Nanobody mutants against a Cyanophyceae nucleotidyltransferase family protein

Target, a nucleotidyltransferase family protein from Cyanophyceae: MTTRSMKPIAKEEVLAQLKALKPELAQRYGVGQIGVFGSVARNEAHEESDIDVVVQMLPDILKRASLKAELEEKFGRDVDVIRYWHGMNQFLKARIDQEAVYA

Starting nanobody, numbered sequentially along the chain: DVQLVESGGGLVQPGGSLRLSCAASESIVGYPSMAWYRQGPGEQRELVAVILRKGETVYADSVKGRFTISRDNAKNMVYLLMSNLRPEDTAVYYCNRIRREPWGQGTQVTVSS

Computed backbone of the complex, before any changes:
């Protein structure tokens, strides 16, 4: 079977790659903590799933767009980058607080 | 490695406009982003504008409202339309994917009366 790179995303692989990138992301974007939530964190991701990433960083739309683009290059699929902060949507915050796994 | 050739720079008066072009040696359709950077004299290269795969654009505060990034995937081209130029926009401008090497030679933009 000739398949494209469409295999399911493993939580452990994503976290390992984020951990390896962490020093560079801190230097480039001011990233503190970085983790995954959503379907990847729950081990429910399929080959078409986006990767939901939560980060601790200062608000900066250009840096966040750059981080998103860098992670999409790395993972070969869409990445949603959500900045964690105290005033974010409470349902989303609760979900992240319960689900997120940090690199 | 993809090769990137920037062009369209020149000498222009304050308030003027230029359109920069970036030709890529291979297809850019699958790239998650393309970007323009600039490097002024004695300065580090800084990110100016980003266009993401789905067309979202994001700009540095210093150029917002004056610069427009766009891409033509069919022609493997990325553009930066610069308007209302100011002396502080003087720099060598480069296009690239985010945080990728190598860099092209860039194209010089000089804004001076």
């Amino acid at each position: 079977m000739t398949t494209r790179s469409m295999k399911p995303i493993a939580k452990e692989e994503v976290l390992a790659q984020l951990k390896a990138l962490k020093p560079e992301l801190a230097q480039r974007y001011g990233v503190g903590q970085i983790g995954v939530f959503g379907s990847v964190a729950r081990n429910e991701a399929h080959e078409e799933s986006d990767i939901d990433v939560v980060v601790q960083m200062l608000p900066d739309i250009l840096k966040r767009a750059s981080l998103k683009a860098e992670l999409e290059e790395k993972f070969g699929r869409d990445v949603d980058v959500i900045r964690y902060w105290h005033g974010m949507n409470q349902f989303l915050k609760a979900r992240i607080d319960q689900e997120a796994v940090y690199a | 490695d993809v090769q990137l050739v920037e062009s369209g720079g020149g000498l222009v008066q304050p308030g003027g406009s230029l359109r920069l072009s970036c030709a890529a040696s291979e297809s850019i359709v699958g790239y998650p982003s393309m970007a323009w950077y600039r490097q002024g004299p004695g300065e580090q290269r800084e990110l100016v504008a980003v266009i993401l795969r789905k067309g979202e654009t994001v700009y540095a505060d210093s150029v917002k409202g004056r610069f427009t990034i766009s891409r033509d995937n069919a022609k493997n081209m990325v553009y930066l339309l610069m308007s209302n130029l100011r002396p502080e926009d003087t720099a060598v401008y480069y296009c690239n994917r985010i945080r990728r090497e190598p860099w092209g030679q860039g194209t010089q933009v000089t804004v001076s009366s």

All structures and binding effects described here were computed, and none was measured.

The first mutant changed the nanobody's Arg99 to His in CDR3. The arginine had rested against the target's Arg28, placing like charges close together. The modelled interface was essentially unchanged, and the starting design remained the baseline. His99 still lay against Arg28 and formed a hydrogen bond to the target's Tyr29, but the nanobody's Pro32 and Ile98 lost some packing. The gains and losses may have cancelled.

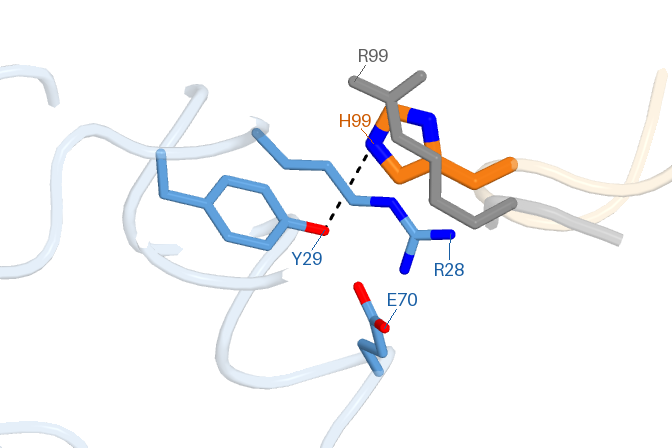
Arg99 to His near the target's Arg28, Tyr29 and Glu70, with the old side chain in gray, the new one in orange and target residues in blue. Each close-up shows one of several predicted models, with close polar atoms joined by dashes; the discussion ignores those that don't recur across predictions.

Val50 to Ala in CDR2 was combined with Arg97 to Phe in CDR3. The valine had only grazed the target's Leu62 and Ser66, while the arginine formed a salt bridge with its Glu73. Predicted affinity decreased. Neither new residue kept a steady contact, and the nanobody's Pro32 came away from the target's Glu72 and Glu73. Losing the charge pair was a plausible cause, although the smaller side chain at 50 may have contributed.

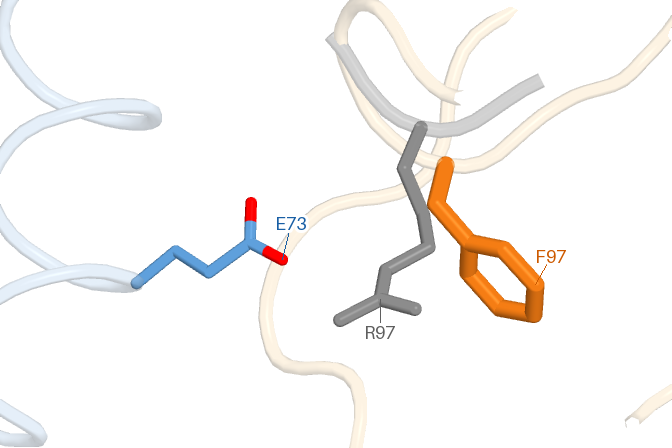
Arg97 to Phe beside the target's Glu73.

Tyr59 to Val altered a CDR2 residue that made only glancing contact with the target's Leu62. The modelled interaction stayed about as strong, and the baseline was kept. Valine brushed Leu62 just as lightly, suggesting that this position lay at the margin of the interface and had little use for an aromatic ring.

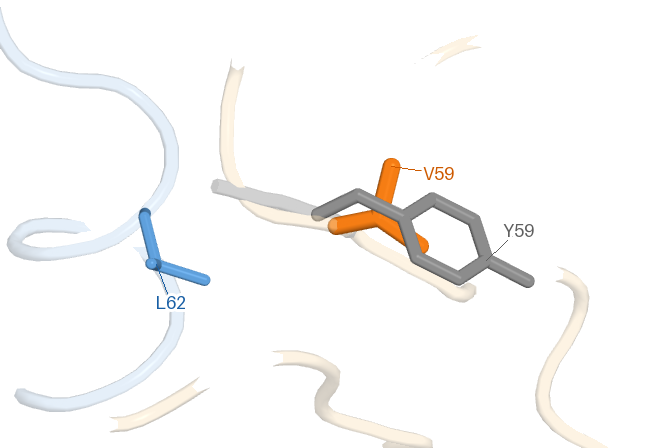
Tyr59 to Val beside the target's Leu62.

Ile98 to Thr changed a CDR3 side chain that sat against Ser66 and Ala69 on a target helix. By the model, this mutant was less likely to bind. Threonine kept the Ala69 contact but exchanged Ser66 for Glu70. A polar hydroxyl was probably a poorer match than hydrocarbon for the small exposed patch around Ala69.

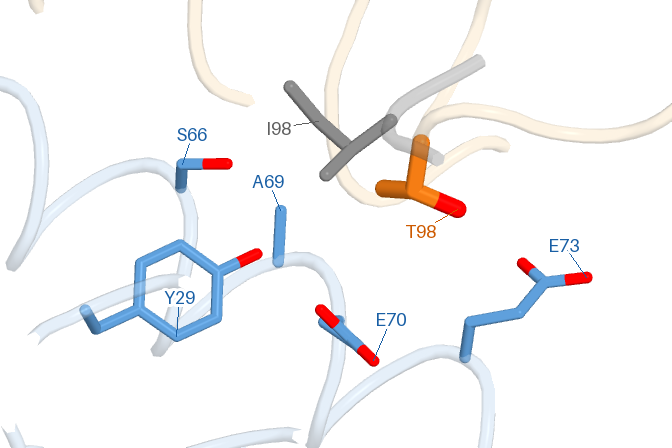
Ile98 to Thr with the target's Tyr29, Ser66, Ala69, Glu70 and Glu73.

Pro32 to Ala and Ser33 to Thr in CDR1 were made together with Arg97 to Ile. On the target, the proline had packed against Glu72 and Glu73, the serine had skimmed Ala69, and the arginine had paired with Glu73. The modelled interface deteriorated sharply. The nanobody could not be placed with confidence, leaving no new contacts to interpret. Disturbing both CDR1 packing and the salt bridge at the same glutamate may have been too much, but the individual effects could not be separated.

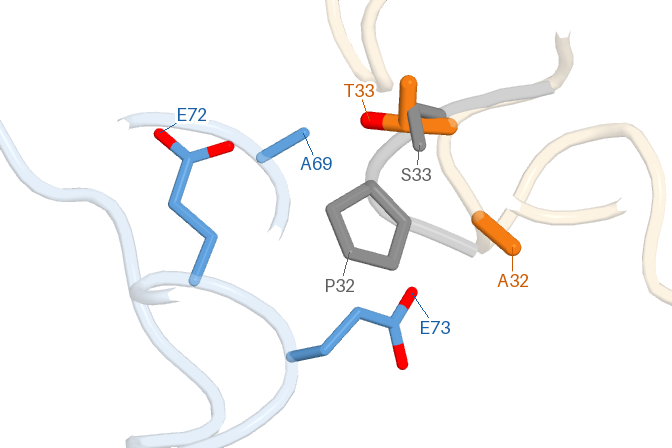
Pro32 to Ala and Ser33 to Thr near the target's Ala69, Glu72 and Glu73.

Leu52 to Ile rearranged a CDR2 side chain that leaned on the target's Lys68. Predicted affinity fell steeply, and no reliable binding pose emerged. The two residues are equal in size and similarly hydrophobic, so shape was the likely issue. Isoleucine branches next to the backbone, which could have hindered the fit against the target helix or strained CDR2.

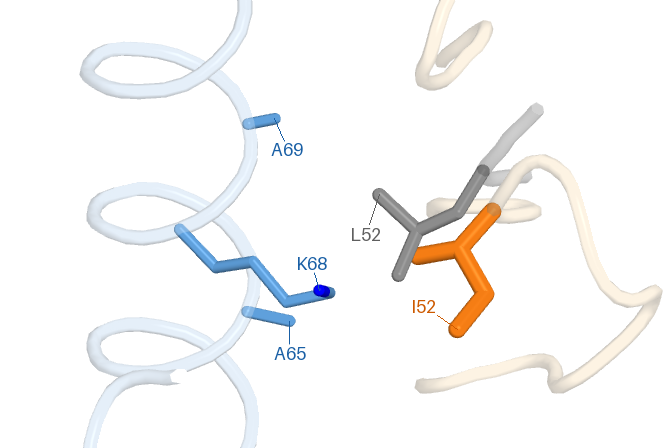
Leu52 to Ile with the target's Ala65, Lys68 and Ala69.

Pro32 to Phe, Lys54 to Arg and Arg100 to Ala altered CDR1, CDR2 and CDR3, respectively. Pro32 had contacted the target's Glu72 and Glu73, while Lys54 and Arg100 formed salt bridges with its Asp78 and Glu73. The modelled interaction got stronger, and this mutant became the baseline. Phe32 packed against Glu73, Arg54 preserved the bridge to Asp78, and Ala100 had no lasting contact. The broad ring or arginine's wider hydrogen-bonding group may have helped, though no mutation could be credited alone. The bridge from position 100 appeared dispensable in this combination.

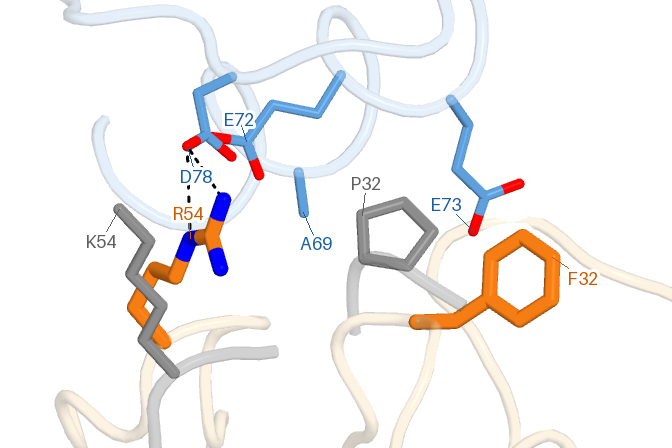
Pro32 to Phe and Lys54 to Arg with the target's Ala69, Glu72, Glu73 and Asp78.

On the new baseline, Arg99 to Gly removed the side chain that lay against the target's similarly charged Arg28. The modelled interaction got much weaker. Gly99 only grazed the target's Arg28 and Glu70, and a new salt bridge from the nanobody's Arg53 to the target's Glu72 did not compensate. With isoleucine at 98, the lost packing or glycine's extra backbone freedom may have outweighed any relief of repulsion.

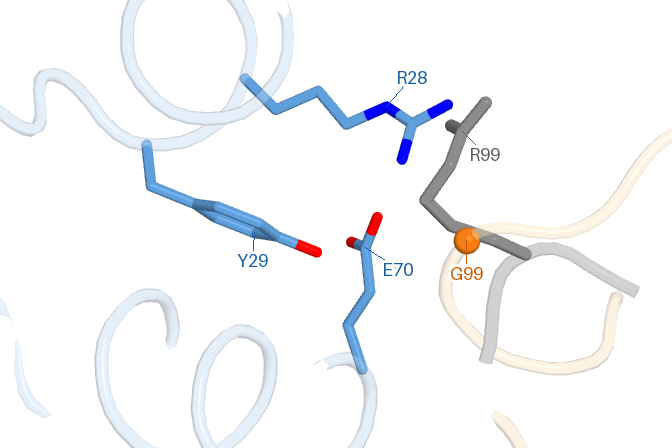
Arg99 to Gly near the target's Arg28, Tyr29 and Glu70.

Arg99 to Gly was then paired with Glu101 to Gly, also in CDR3. Arg99 had been touching the target's Arg28, whereas Glu101 had no steady partner on the target. The model made this mutant far less likely to bind. The backbone of Gly99 hydrogen-bonded to Arg28 and Gly101 made no stable contact, while the nanobody's Leu52 lost its packing on the target's Lys68. The glycines may have left this version of the loop too flexible.

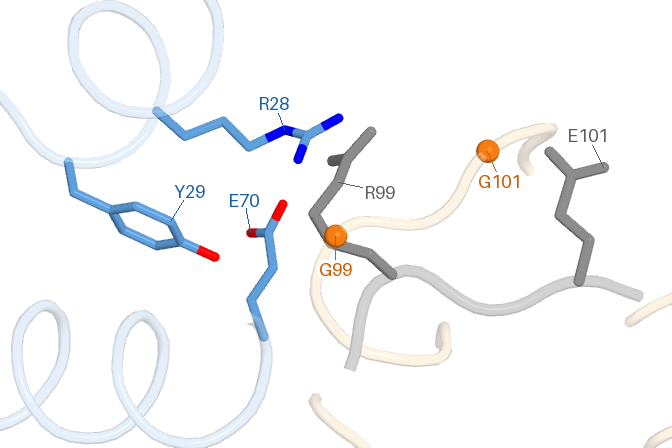
Arg99 to Gly and Glu101 to Gly with the target's Arg28, Tyr29 and Glu70.

Ile98 to Pro was also tried with Glu101 to Gly. In the baseline, Ile98 touched the target's Ala69, and Glu101 made no regular contact. Predicted affinity increased, and both mutations were carried forward. Pro98 covered the target's Ser66 and Ala69, while Gly101 remained without a partner. The nanobody's Arg99 left the target's Arg28 for a salt bridge with Glu73, and its Ser33 and Val50 settled against the target's Ala69 and Leu62, respectively. Proline restricts the backbone and may have held CDR3 in a better-fitting shape, although this mutant alone did not separate the mutations.

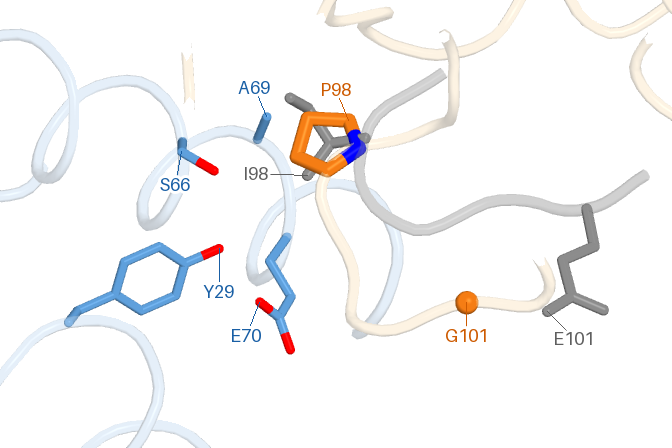
Ile98 to Pro and Glu101 to Gly with the target's Tyr29, Ser66, Ala69 and Glu70.

Arg53 to Met in CDR2 was combined with Arg97 to Lys. Arg53 had formed a salt bridge with Asp78 in a target loop, and Arg97 had both packed and paired with the target's Glu73. The modelled interface deteriorated badly. Uncharged Met53 merely brushed the target's Glu72 and Asp78, while Lys97 retained the bridge to Glu73 without the packing. Either loss could have mattered, so both the charge at 53 and arginine's flat end group at 97 may have been useful.

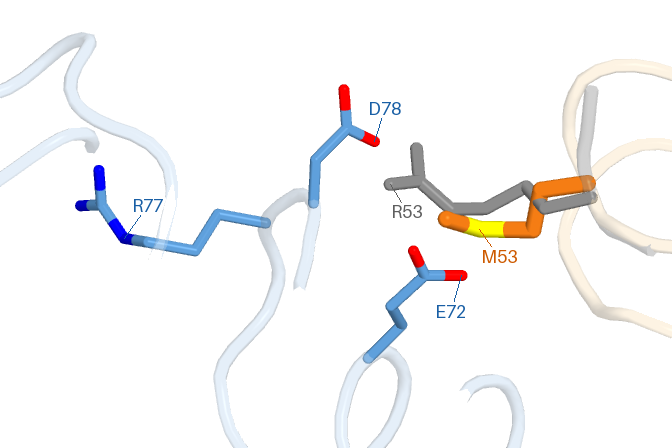
Arg53 to Met near the target's Glu72, Arg77 and Asp78.

Tyr31 to Lys in CDR1 accompanied Arg97 to His. The tyrosine had no consistent target contact, and the arginine lay along the target's Glu73 in a salt bridge. A large decrease in predicted affinity followed. Lys31 found no partner, and His97 packed on Glu73 with a hydrogen bond in place of the bridge. The nanobody's Arg99 also lost its bridge to Glu73 and came near the target's positively charged Lys74. Short, mostly neutral histidine probably served this acidic spot poorly, though an indirect effect of Lys31 remained possible.

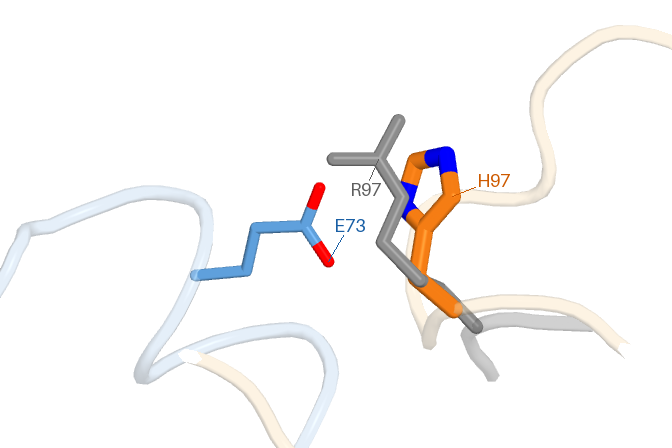
Arg97 to His beside the target's Glu73.

Pro98 to Ile restored the original residue while keeping Gly101. The proline had been seated on the target's Ser66 and Ala69. The modelled interaction weakened. Isoleucine touched both residues and the target's Glu70 as well, but the nanobody's Arg99 lost its bridge to Glu73. This single mutation showed that proline itself contributed, probably by shaping the loop, since isoleucine was not short of contacts.

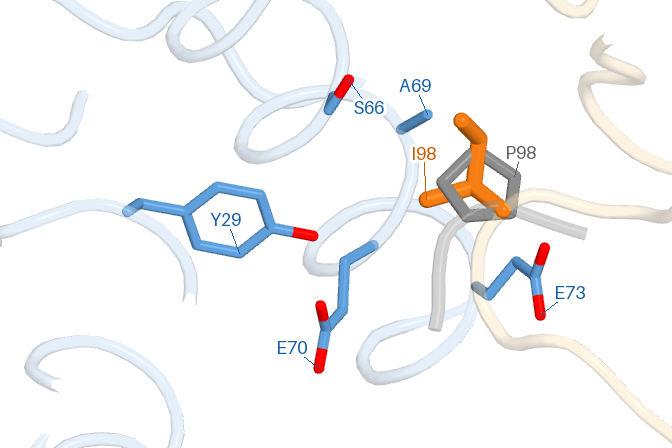
Pro98 to Ile with the target's Tyr29, Ser66, Ala69, Glu70 and Glu73.

Ser33 to Trp and Arg99 to Tyr introduced aromatic side chains together. Ser33 had been close against the target's Ala69, and Arg99 had been paired with its Glu73. This mutant was much less likely to bind, by the model, which gave it no dependable position on the target. Tryptophan may have been too large for the space beside Ala69, but the effect of the tyrosine could not be distinguished.

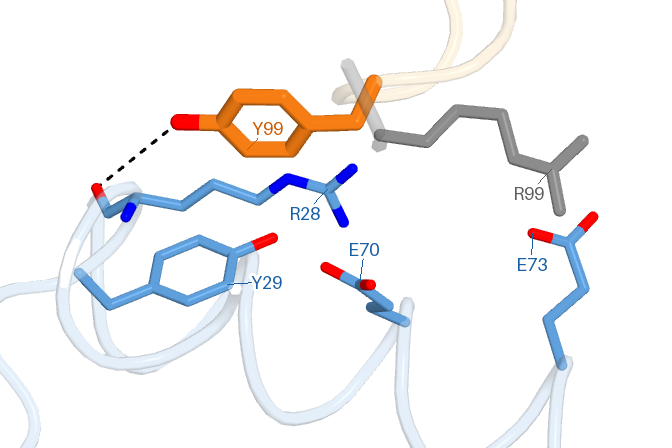
Arg99 to Tyr near the target's Arg28, Tyr29, Glu70 and Glu73.

Leu52 to Phe and Arg54 to Ser were both in CDR2. The leucine had spanned the target's Ala65, Lys68 and Ala69, and the arginine had bridged to its Asp78. Predicted affinity decreased greatly. Phe52 touched the same residues, but Ser54 had no stable contact. The nanobody's Val50 and Val58 also lifted off the target's Leu62, and its Ser33 left Ala69. The missing salt bridge, a bulkier ring displacing its neighbours, or both could have been responsible.

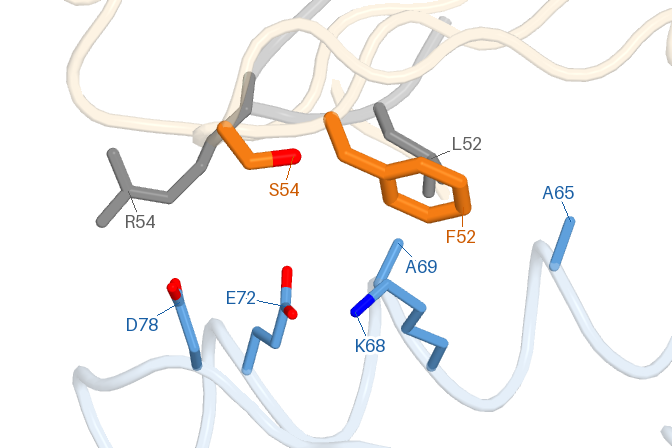
Leu52 to Phe and Arg54 to Ser with the target's Ala65, Lys68, Ala69, Glu72 and Asp78.

Ala100 to Val enlarged a CDR3 residue that was only just in contact with the target's Arg28. The modelled interface deteriorated. Valine packed against Arg28, so the contacts did not explain the decline. Its branched side chain may have suited the loop's backbone less well.

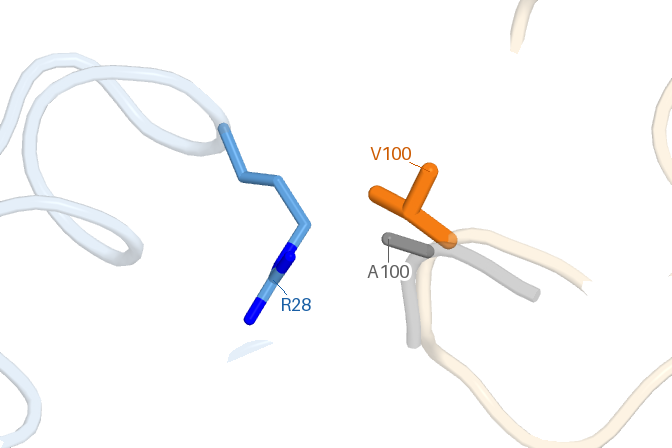
Ala100 to Val beside the target's Arg28.

Arg99 to Gly was tested on the baseline containing Pro98 and Gly101, where Arg99 formed a salt bridge with the target's Glu73. The modelled interaction got stronger, and the mutation was kept. Gly99 only skimmed the target's Arg28, Tyr29 and Glu70, so new contacts did not account for the gain. The earlier mutant with glycines at 99 and 101 had fared much worse and differed only in having Ile98. Proline may have supplied enough rigidity for the neighbouring glycine to ease the turn without loosening the loop.

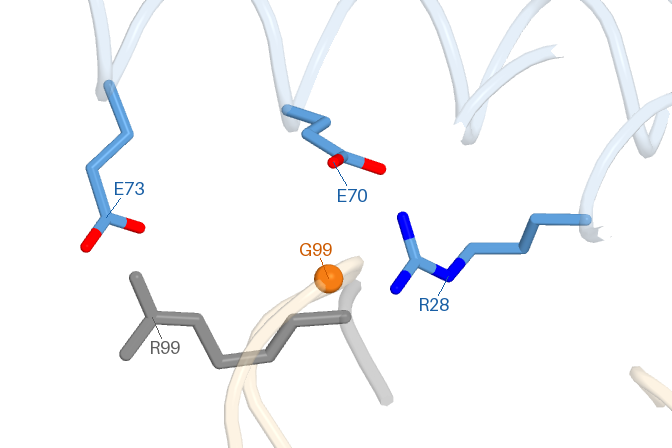
Arg99 to Gly near the target's Arg28, Glu70 and Glu73.

This mutant was the best design overall, with a confidently modelled interface and much higher predicted affinity than the start. It carried Pro32 to Phe, Lys54 to Arg, Ile98 to Pro, Arg99 to Gly, Arg100 to Ala and Glu101 to Gly.

Final nanobody: DVQLVESGGGLVQPGGSLRLSCAASESIVGYFSMAWYRQGPGEQRELVAVILRRGETVYADSVKGRFTISRDNAKNMVYLLMSNLRPEDTAVYYCNRPGAGPWGQGTQVTVSS

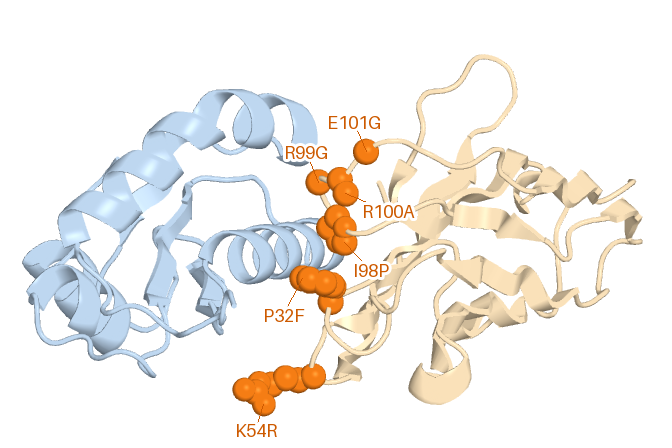
The final complex, with the target in pale blue, the nanobody in pale orange and side chains that differ from the start as orange spheres.

Overall, the predictions favored close nonpolar packing along the target's helical surface from Ile61 to Ala69, with positive charges facing the acidic residues beyond it. The nanobody's Leu47, Val50 and Val58 gathered around the target's Leu62, its Leu52 lay on Lys68 and Ala69, and its small Ser33 and rigid Pro98 also met Ala69. The favored partners for the target's Asp78 were arginines at 53 and 54, and those for its Glu73 were Arg97 and Phe32. Evidence for these came from combined mutants, although every mutant that replaced Arg97 did worse.

The predictions argued against isoleucine at 52, threonine at 98 and valine at 100, and less directly against bulk at 33 or loss of the positive charges at 53, 54 and 97. Added contacts were no guarantee of a gain. Loop shape appeared to matter as well, since glycine at 99 was favored only with proline at 98.